Student: The target is NipSnap homolog 3A-like protein from Asterias, possibly just one domain: MTAVLGKRIFSALSVLQIPSTLRQCRNLHTSINRSKFFELRTYVIKPACFKDYLDLSNEKFHLRTAHSKNNGFWLSELGGLNEVTHIWEYDDFAHRTSVRQKLALDPDWQSQYIKTMLPYLDKQENVVLMESPLKKTEDAPLQEGGVYELCGYEVKKGCEDEVMQMIMSRAKLMEGLGDSKLMGLYSTEVGPNNSVYQLWNFKSLDNRQETMKKTKDDADGLSSHVTSMFNKIMIPSSFSFLK

The starting minibinder is: SEDELAEIAAELIKENEGARNIELRRDPSGDIYGIYTDEDGDRRRVYLFFRELADGDVRVFLINIPEPPN

Backbone model:
């Protein structure tokens, strides 16, 4: 009992605060980076058009990346079929607006890609994500040729920070096993309310399964704060920045 | 810088938790943590993450885990 209680005391310390007066007294001019702004786009492609969609996209992707930075482009392998997910980085909403306006007026983009591509789609969705203060977005995988997983959690109102801390605690334990890497942790700015998104890279699906088994006990408190969840296993496209 | 904020956070932890020896390090992802020995003699990490608030205060998120097996 005493040893268990001692561990609970240490694990209960979860937040502290550095007052601005203390920062000024120590003459600290913090350069904490602004949270990055992302758009996650999901397309469902007609099954009969999926190969044509990918061939066209592989050929024409450069027309899109000329306008803004791609974070990655993935094909759903499990948890979705004939589906792609791609993530774009922007400085802010004004930057995104400018990029979208330029795309609308780009005759090469419109005639060579959009006009042919749109009929291949059944559905398009997007969400706006903000980078968590607990995780700097990674720009390189643990291992190329592995797999990615996108997880979305809908959290109970007011629990977002606590859920992110729980996710990061488990993530550090998972990464310590050597076969997984948390690529990013995000909250929704526009889209499903009170949602937290995670992007993972694993060496393989079998490595993922083993890692999940070894760390399952660390998720006990998380389920009480989460009302729903989804996940997708994804493979990067040949033209994705993250491979 | 986050290194300077981490030093302040470590001092506050020592002052509030008593004479605890916390050594700051970075993991392979570049994240800052303090390594220490708990009451049971087990090695632990406390990761430090920072969010600047509108009033200029900095919230420090503490994530405490056992030393990873790697």
């Amino acid at each position: 009992m005493t040893a268990v209680l001692g561990k609970r005391i240490f694990s209960a310390l979860s937040v502290l605060q550095i007052p601005s007066t203390l920062r000024q007294c120590r003459n600290l001019h913090t350069s904490i980076n602004r949270s990055k702004f992302f758009e996650l786009r999901t397309y469902v492609i007609k099954p009969a058009c999926f190969k044509d969609y990918l061939d066209l996209s592989n050929e024409k992707f450069h027309l899109r990346t000329a306008h803004s930075k791609n974070n990655g482009f993935w094909l759903s392998e499990l948890g979705g079929l004939n589906e792609v997910t791609h993530i774009w980085e922007y400085d802010d909403f004004a930057h995104r607006t400018s990029v979208r306006q330029k795309l609308a007026l780009d005759p090469d983009w419109q005639s060579q890609y959009i006009k042919t591509m749109l009929p291949y789609l059944d559905k398009q969705e997007n969400v706006v994500l903000m980078e968590s203060p607990l995780k700097k977005t990674e720009d390189a995988p643990l291992q190329e040729g592995g797999v990615y997983e996108l997880c979305g959690y809908e959290v109970k109102k007011g629990c977002e920070d606590e859920v992110m801390q729980m996710i990061m605690s488990r993530a550090k334990l998972m990464e310590g096993l050597g076969d997984s890497k948390l690529m990013g942790l995000y909250s929704t700015e526009v889209g499903p309310n009170n949602s937290v998104y995670q992007l993972w890279n694993f060496k393989s699906l079998d490595n993922r399964q083993e890692t999940m088994k070894k760390t399952k006990d660390d998720a006990d408190g998380l389920s009480s704060h989460v009302t729903s969840m989804f996940n997708k296993i994804m493979i990067p496209s040949s033209f994705s920045f993250l491979k | 810088s986050e290194d300077e904020l981490a030093e302040i956070a470590a001092e506050l932890i020592k002052e509030n938790e008593g004479a605890r020896n916390i050594e700051l390090r970075r993991d392979p992802s570049g994240d800052i943590y303090g390594i220490y020995t708990d009451e049971d003699g087990d090695r632990r990490r406390v990761y430090l993450f920072f969010r600047e608030l509108a009033d200029g205060d900095v919230r420090v998120f503490l994530i405490n885990i056992p030393e990873p097996p790697n």

Where do they meet?

Tutor: Binder strand 4 pairs with the target strand around Ser14 to Ile18, and its side chains reach target Leu134 and the helix bearing Asp161 and Lys172. Binder helix 1 lies against target Ile18, Leu22 and Arg26. All structures and binding outcomes here are computed predictions, not measurements.

Student: Each round alters the template, the best binder so far. What about p.Asp40Pro, where the loop aspartate grazes target Lys7?

Tutor: The modelled interaction gets weaker. Proline finds no lasting partner, the binder shifts, and helix 1 loses contacts with target Ile18, Leu28 and Ile32. Proline may constrain the loop unfavorably.

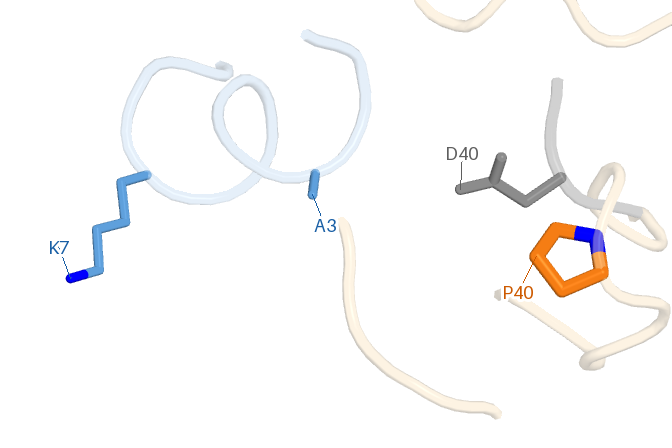
The swap p.Asp40Pro near target Ala3 and Lys7, with the old side chain gray, the new one orange and target residues blue. These views use one predicted model apiece and draw its polar contacts as dashes; only those that persist from model to model count as bonds in the text.

Student: And p.Glu4Gln, p.Asp40Glu and p.Val58Tyr? Binder Glu4 touches target Leu28, binder Asp40 grazes target Lys7, and binder Val58 pairs backbones with target Ile18 beside target Arg23 and Ile32.

Tutor: This is predicted to bind far worse, with no reliable placement. Tyrosine may overcrowd valine's space, though no swap is isolated.

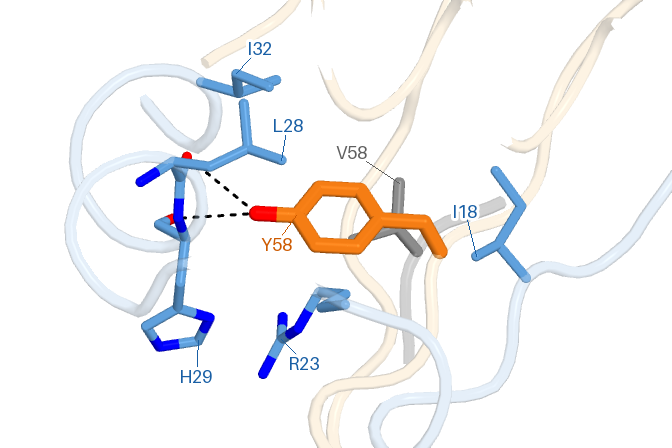
The swap p.Val58Tyr among target Ile18, Arg23 and Ile32.

Student: Take p.Arg20Val, p.Phe49Met and p.Arg59Gln. Binder Arg20 has no regular partner, Phe49 rests on target Leu134, and binder Arg59 touches target Val15 and salt-bridges target Asp161.

Tutor: The set is predicted to be strongly deleterious, leaving the binder's position uncertain. Losing the charge pair or the aromatic ring could contribute.

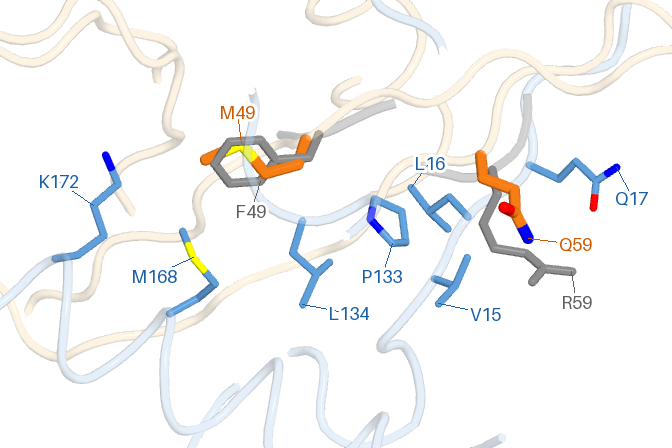
The swaps p.Arg59Gln and p.Phe49Met near target Val15, Leu134 and Met168.

Student: What of p.Ile8Lys and p.Ser29Leu? Binder Ile8 nestles against target Ile18, Leu22 and Arg26; the loop serine skims target Lys135, Glu138, Lys172 and Glu175.

Tutor: The modelled interaction gets much weaker, and no dependable arrangement emerges. Lysine plausibly fits badly in a greasy patch beside an arginine, but leucine may share the blame.

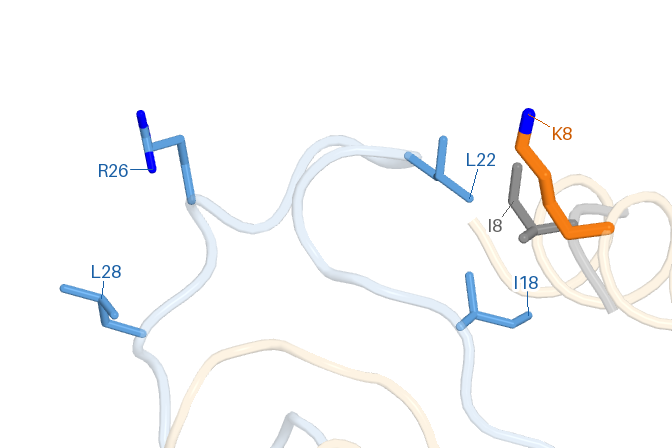
The swap p.Ile8Lys beside target Ile18, Leu22 and Arg26.

Student: How does p.Tyr36Leu fare? That strand 2 tyrosine leans on target Phe10.

Tutor: It is predicted to bind worse. Leucine still reaches target Phe10, but binder Phe61 loses target Asp161, and binder Leu62 loses its hydrogen bond to target Gln165. The larger ring may help position the sheet.

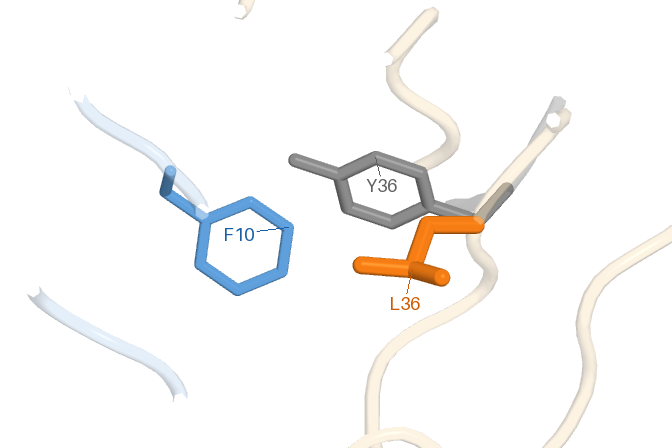
The swap p.Tyr36Leu beside target Phe10.

Student: Consider p.Phe49Lys with p.Asn70Leu. The phenylalanine contacts target Leu134, while the terminal asparagine holds nothing consistently.

Tutor: They are predicted to be severely deleterious, without a trustworthy bound structure. A charge probably suits that hydrophobic contact poorly, although the swaps cannot be separated.

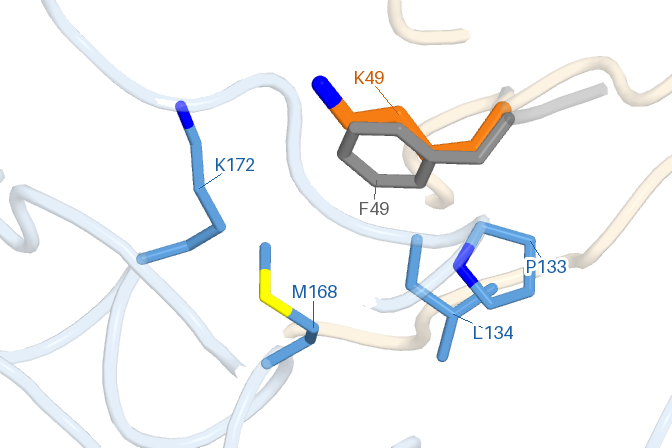
The swap p.Phe49Lys near target Leu134, Met168 and Lys172.

Student: What about p.Ser29Ala, p.Asp55Glu and p.Phe61Ile? The serine skims its charged target neighbors, the aspartate brushes target Ser20, and the phenylalanine spans target Val15, Leu134, Asp161 and Gln165.

Tutor: The modelled interaction gets weaker, and the placement is doubtful. Isoleucine perhaps cannot cover what the ring does.

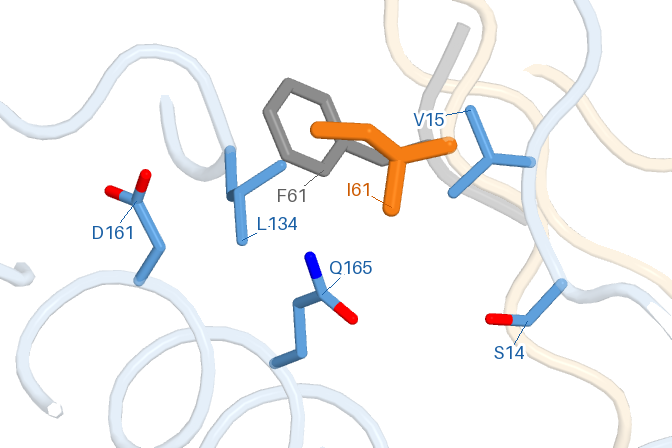
The swap p.Phe61Ile among target Val15, Leu134, Asp161 and Gln165.

Student: And p.Glu52Gln, where the strand 3 glutamate salt-bridges target Arg23?

Tutor: It is predicted to be neutral, so the template stays. Glutamine only brushes target Arg23 and Ile32. Contacts change modestly elsewhere, and this bridge seems dispensable.

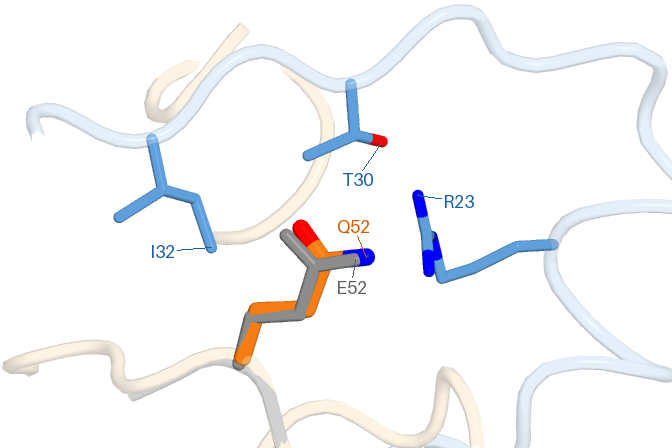
The swap p.Glu52Gln near target Arg23, Thr30 and Ile32.

Student: Next come p.Glu17Phe in helix 1 and p.Ile22Leu in a loop. Neither old residue has a steady partner.

Tutor: The pair is predicted to bind better and becomes the template. Binder Phe17 meets target Leu16, while binder Leu22 stays unengaged. Strand 4 gains contacts with target Ala12 and Leu13, though some others lapse. Added hydrophobic packing is a likely but unisolated explanation.

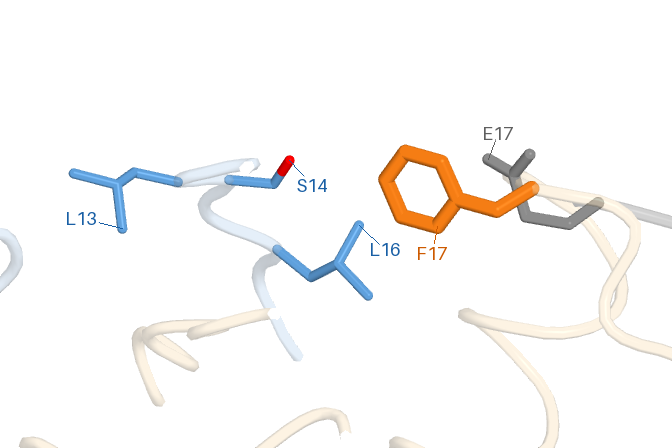
The swap p.Glu17Phe near target Leu13, Ser14 and Leu16.

Student: What happens with p.Phe49Val and p.Pro66Leu? The ring sits on target Leu134; the strand 4 proline has no stable contact.

Tutor: The modelled interaction gets weaker. Valine keeps target Leu134 and leucine grazes target Leu173, but both salt bridges to target Asp161 and one to target Lys172 disappear. Either swap might unsettle the sheet.

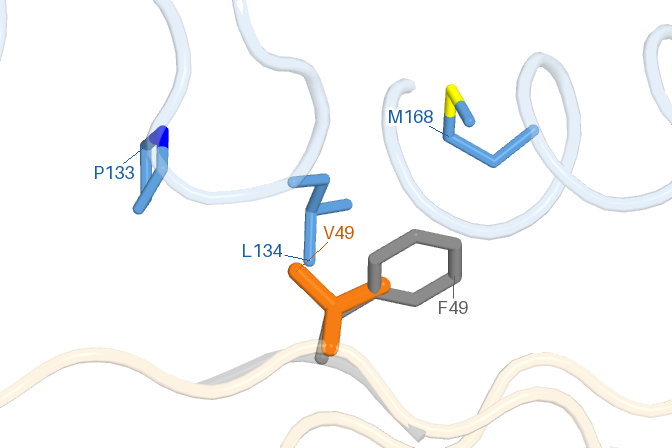
The swap p.Phe49Val near target Pro133, Leu134 and Met168.

Student: How about p.Glu11Tyr and p.Ser29Glu? The helix glutamate pairs with target Arg26, and the serine lightly touches target Glu138 and Lys172.

Tutor: Binding is predicted to be far worse, with no credible placement. Tyrosine cannot form that salt bridge, and the new glutamate might be repelled by nearby target acids.

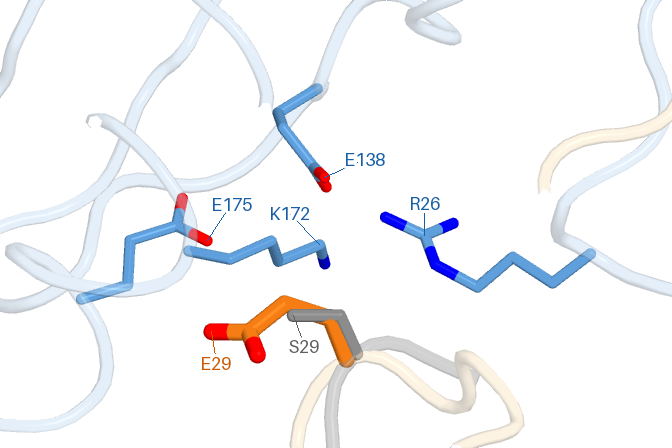
The swap p.Ser29Glu near target Glu138, Lys172 and Glu175.

Student: Take p.Glu11Ala, p.Asp57Trp and p.Phe61Ile. The glutamate bridges target Arg26, the aspartate hydrogen-bonds target Gln17 and Ser20, and the phenylalanine covers target Leu134, Asp161 and Gln165.

Tutor: Together they are predicted to be strongly deleterious. The binder shifts, alanine contacts nothing steadily, and isoleucine retains only target Gln165. Tryptophan lies against target Gln17, Ile18 and Pro19 without those hydrogen bonds. Its bulk apparently cannot offset the combined losses.

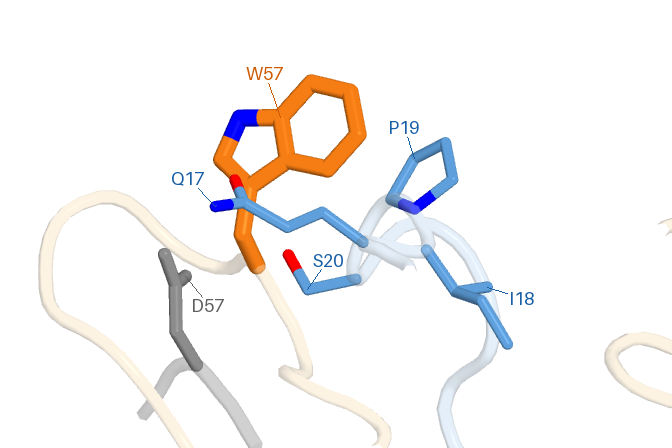
The swap p.Asp57Trp beside target Gln17, Pro19 and Ser20.

Student: And p.Glu2Trp with p.Glu4Val in helix 1? The first glutamate brushes target Ile32; the second rests on target Leu28.

Tutor: The modelled interaction gets much weaker. Tryptophan grazes target Asn27 and valine meets target Leu22, but the binder moves, and its Leu5 and Ile8 leave target Ile18. The new hydrophobic groups may favor a poorer helix placement.

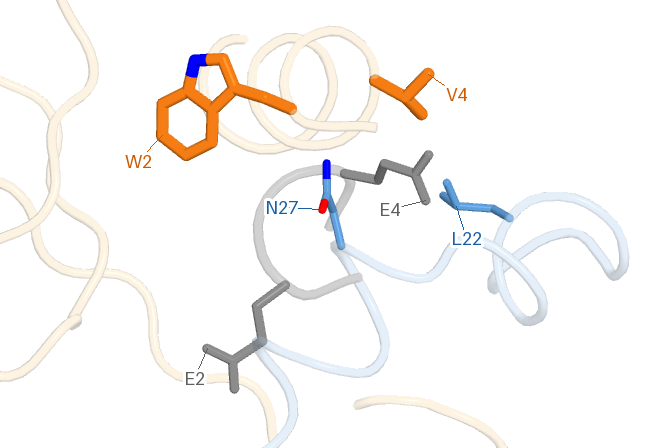
The swaps p.Glu4Val and p.Glu2Trp near target Leu22 and Asn27, with the old binder overlaid on the new pose.

Student: What about p.Arg51Lys? This strand 3 arginine touches target Pro133 and salt-bridges target Asp161.

Tutor: It is predicted to be beneficial and joins the template. Lysine keeps both interactions, while binder Phe49 gains target Met168 and binder Ile8 gains target Leu28. A slimmer cation may let the surfaces settle closer.

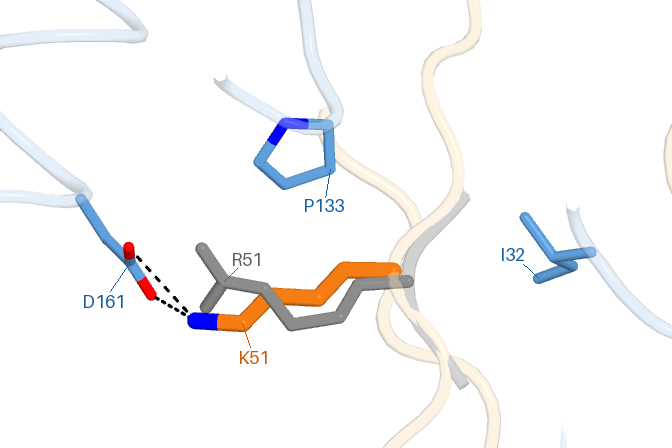
The swap p.Arg51Lys near target Pro133 and Asp161.

Student: Consider p.Phe17Trp and p.Ser29Arg. The phenylalanine now contacts target Arg8, Ile9, Phe10 and Leu16; the serine skims target Glu138 and Lys172.

Tutor: The modelled interaction is essentially unchanged, and neither is kept. Tryptophan has the same partners. Arginine bridges target Glu175 but approaches target Lys135 and Lys181, so attraction and repulsion may cancel.

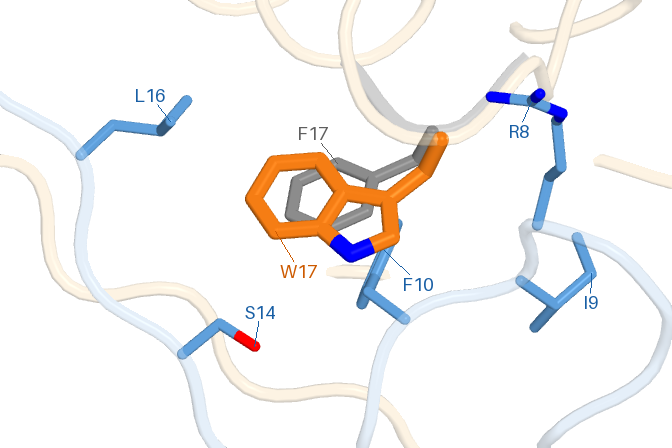
The swap p.Phe17Trp among target Arg8, Ile9, Phe10 and Leu16.

Student: How do p.Lys14Glu, p.Ala19Ile and p.Asp55Asn fare? The helix lysine and loop alanine lack regular partners, and the aspartate brushes target Ser20.

Tutor: The trio is predicted to bind better and is carried forward. Binder Ile19 reaches target Phe10, binder Glu14 stays unengaged, and binder Asn55 still brushes target Ser20. Binder Asn16 also gains target Arg8. Covering the aromatic ring may help, but the credit cannot be divided.

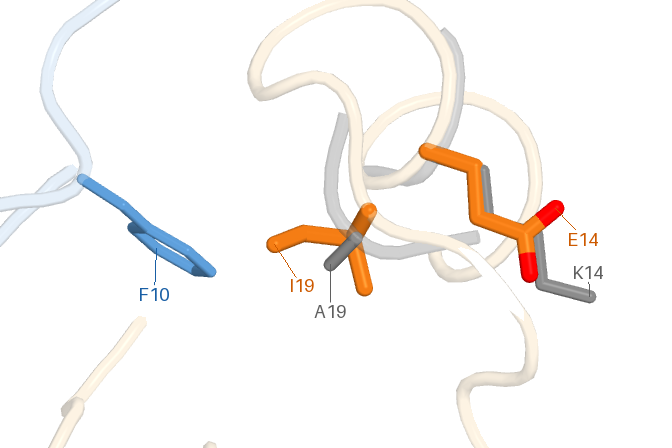
The swaps p.Ala19Ile and p.Lys14Glu, shown with target Phe10.

Student: Which design is best overall?

Tutor: That one, carrying p.Lys14Glu, p.Glu17Phe, p.Ala19Ile, p.Ile22Leu, p.Arg51Lys and p.Asp55Asn. It has a confidently modelled interface and is predicted to bind far better than the start: SEDELAEIAAELIEENFGIRNLELRRDPSGDIYGIYTDEDGDRRRVYLFFKELANGDVRVFLINIPEPPN

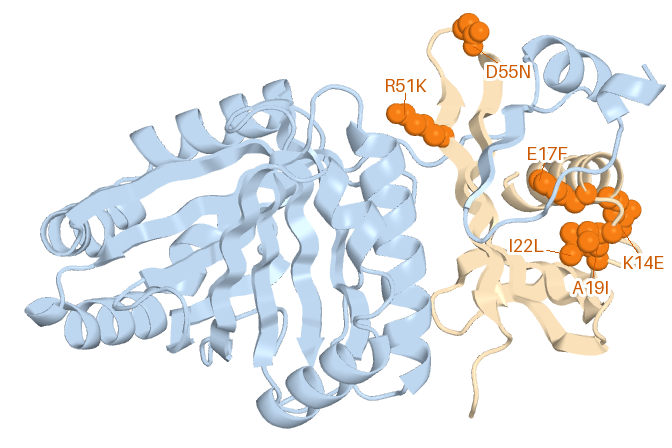
The final complex, with the target pale blue, the binder pale orange and side chains differing from the start as orange spheres.

Student: So what does this target want?

Tutor: The predictions favor preserving strand 4's backbone pairing, with binder Val58, Val60 and Leu62 along the target strand. They favor hydrophobic cover around target Phe10 and Leu16, supplied by an aromatic at binder position 17, Ile19 and Tyr36. Binder Phe49 and Phe61 appear suited to target Leu134, and binder Leu5 and Ile8 to the patch around target Ile18 and Ile32.

Among polar contacts, they favor binder Lys51 and Arg59 facing target Asp161, binder Asp27 and Asp31 facing target Lys172, binder Glu11 facing target Arg26, and binder Asp57 hydrogen-bonding to the target strand.

They disfavor proline at binder position 40 and leucine at 36. More tentatively, since these swaps come in combinations, avoid charge at 8 or 49, losing the rings at 49 or 61, bulk at 57 or 58, and a greasy start to helix 1.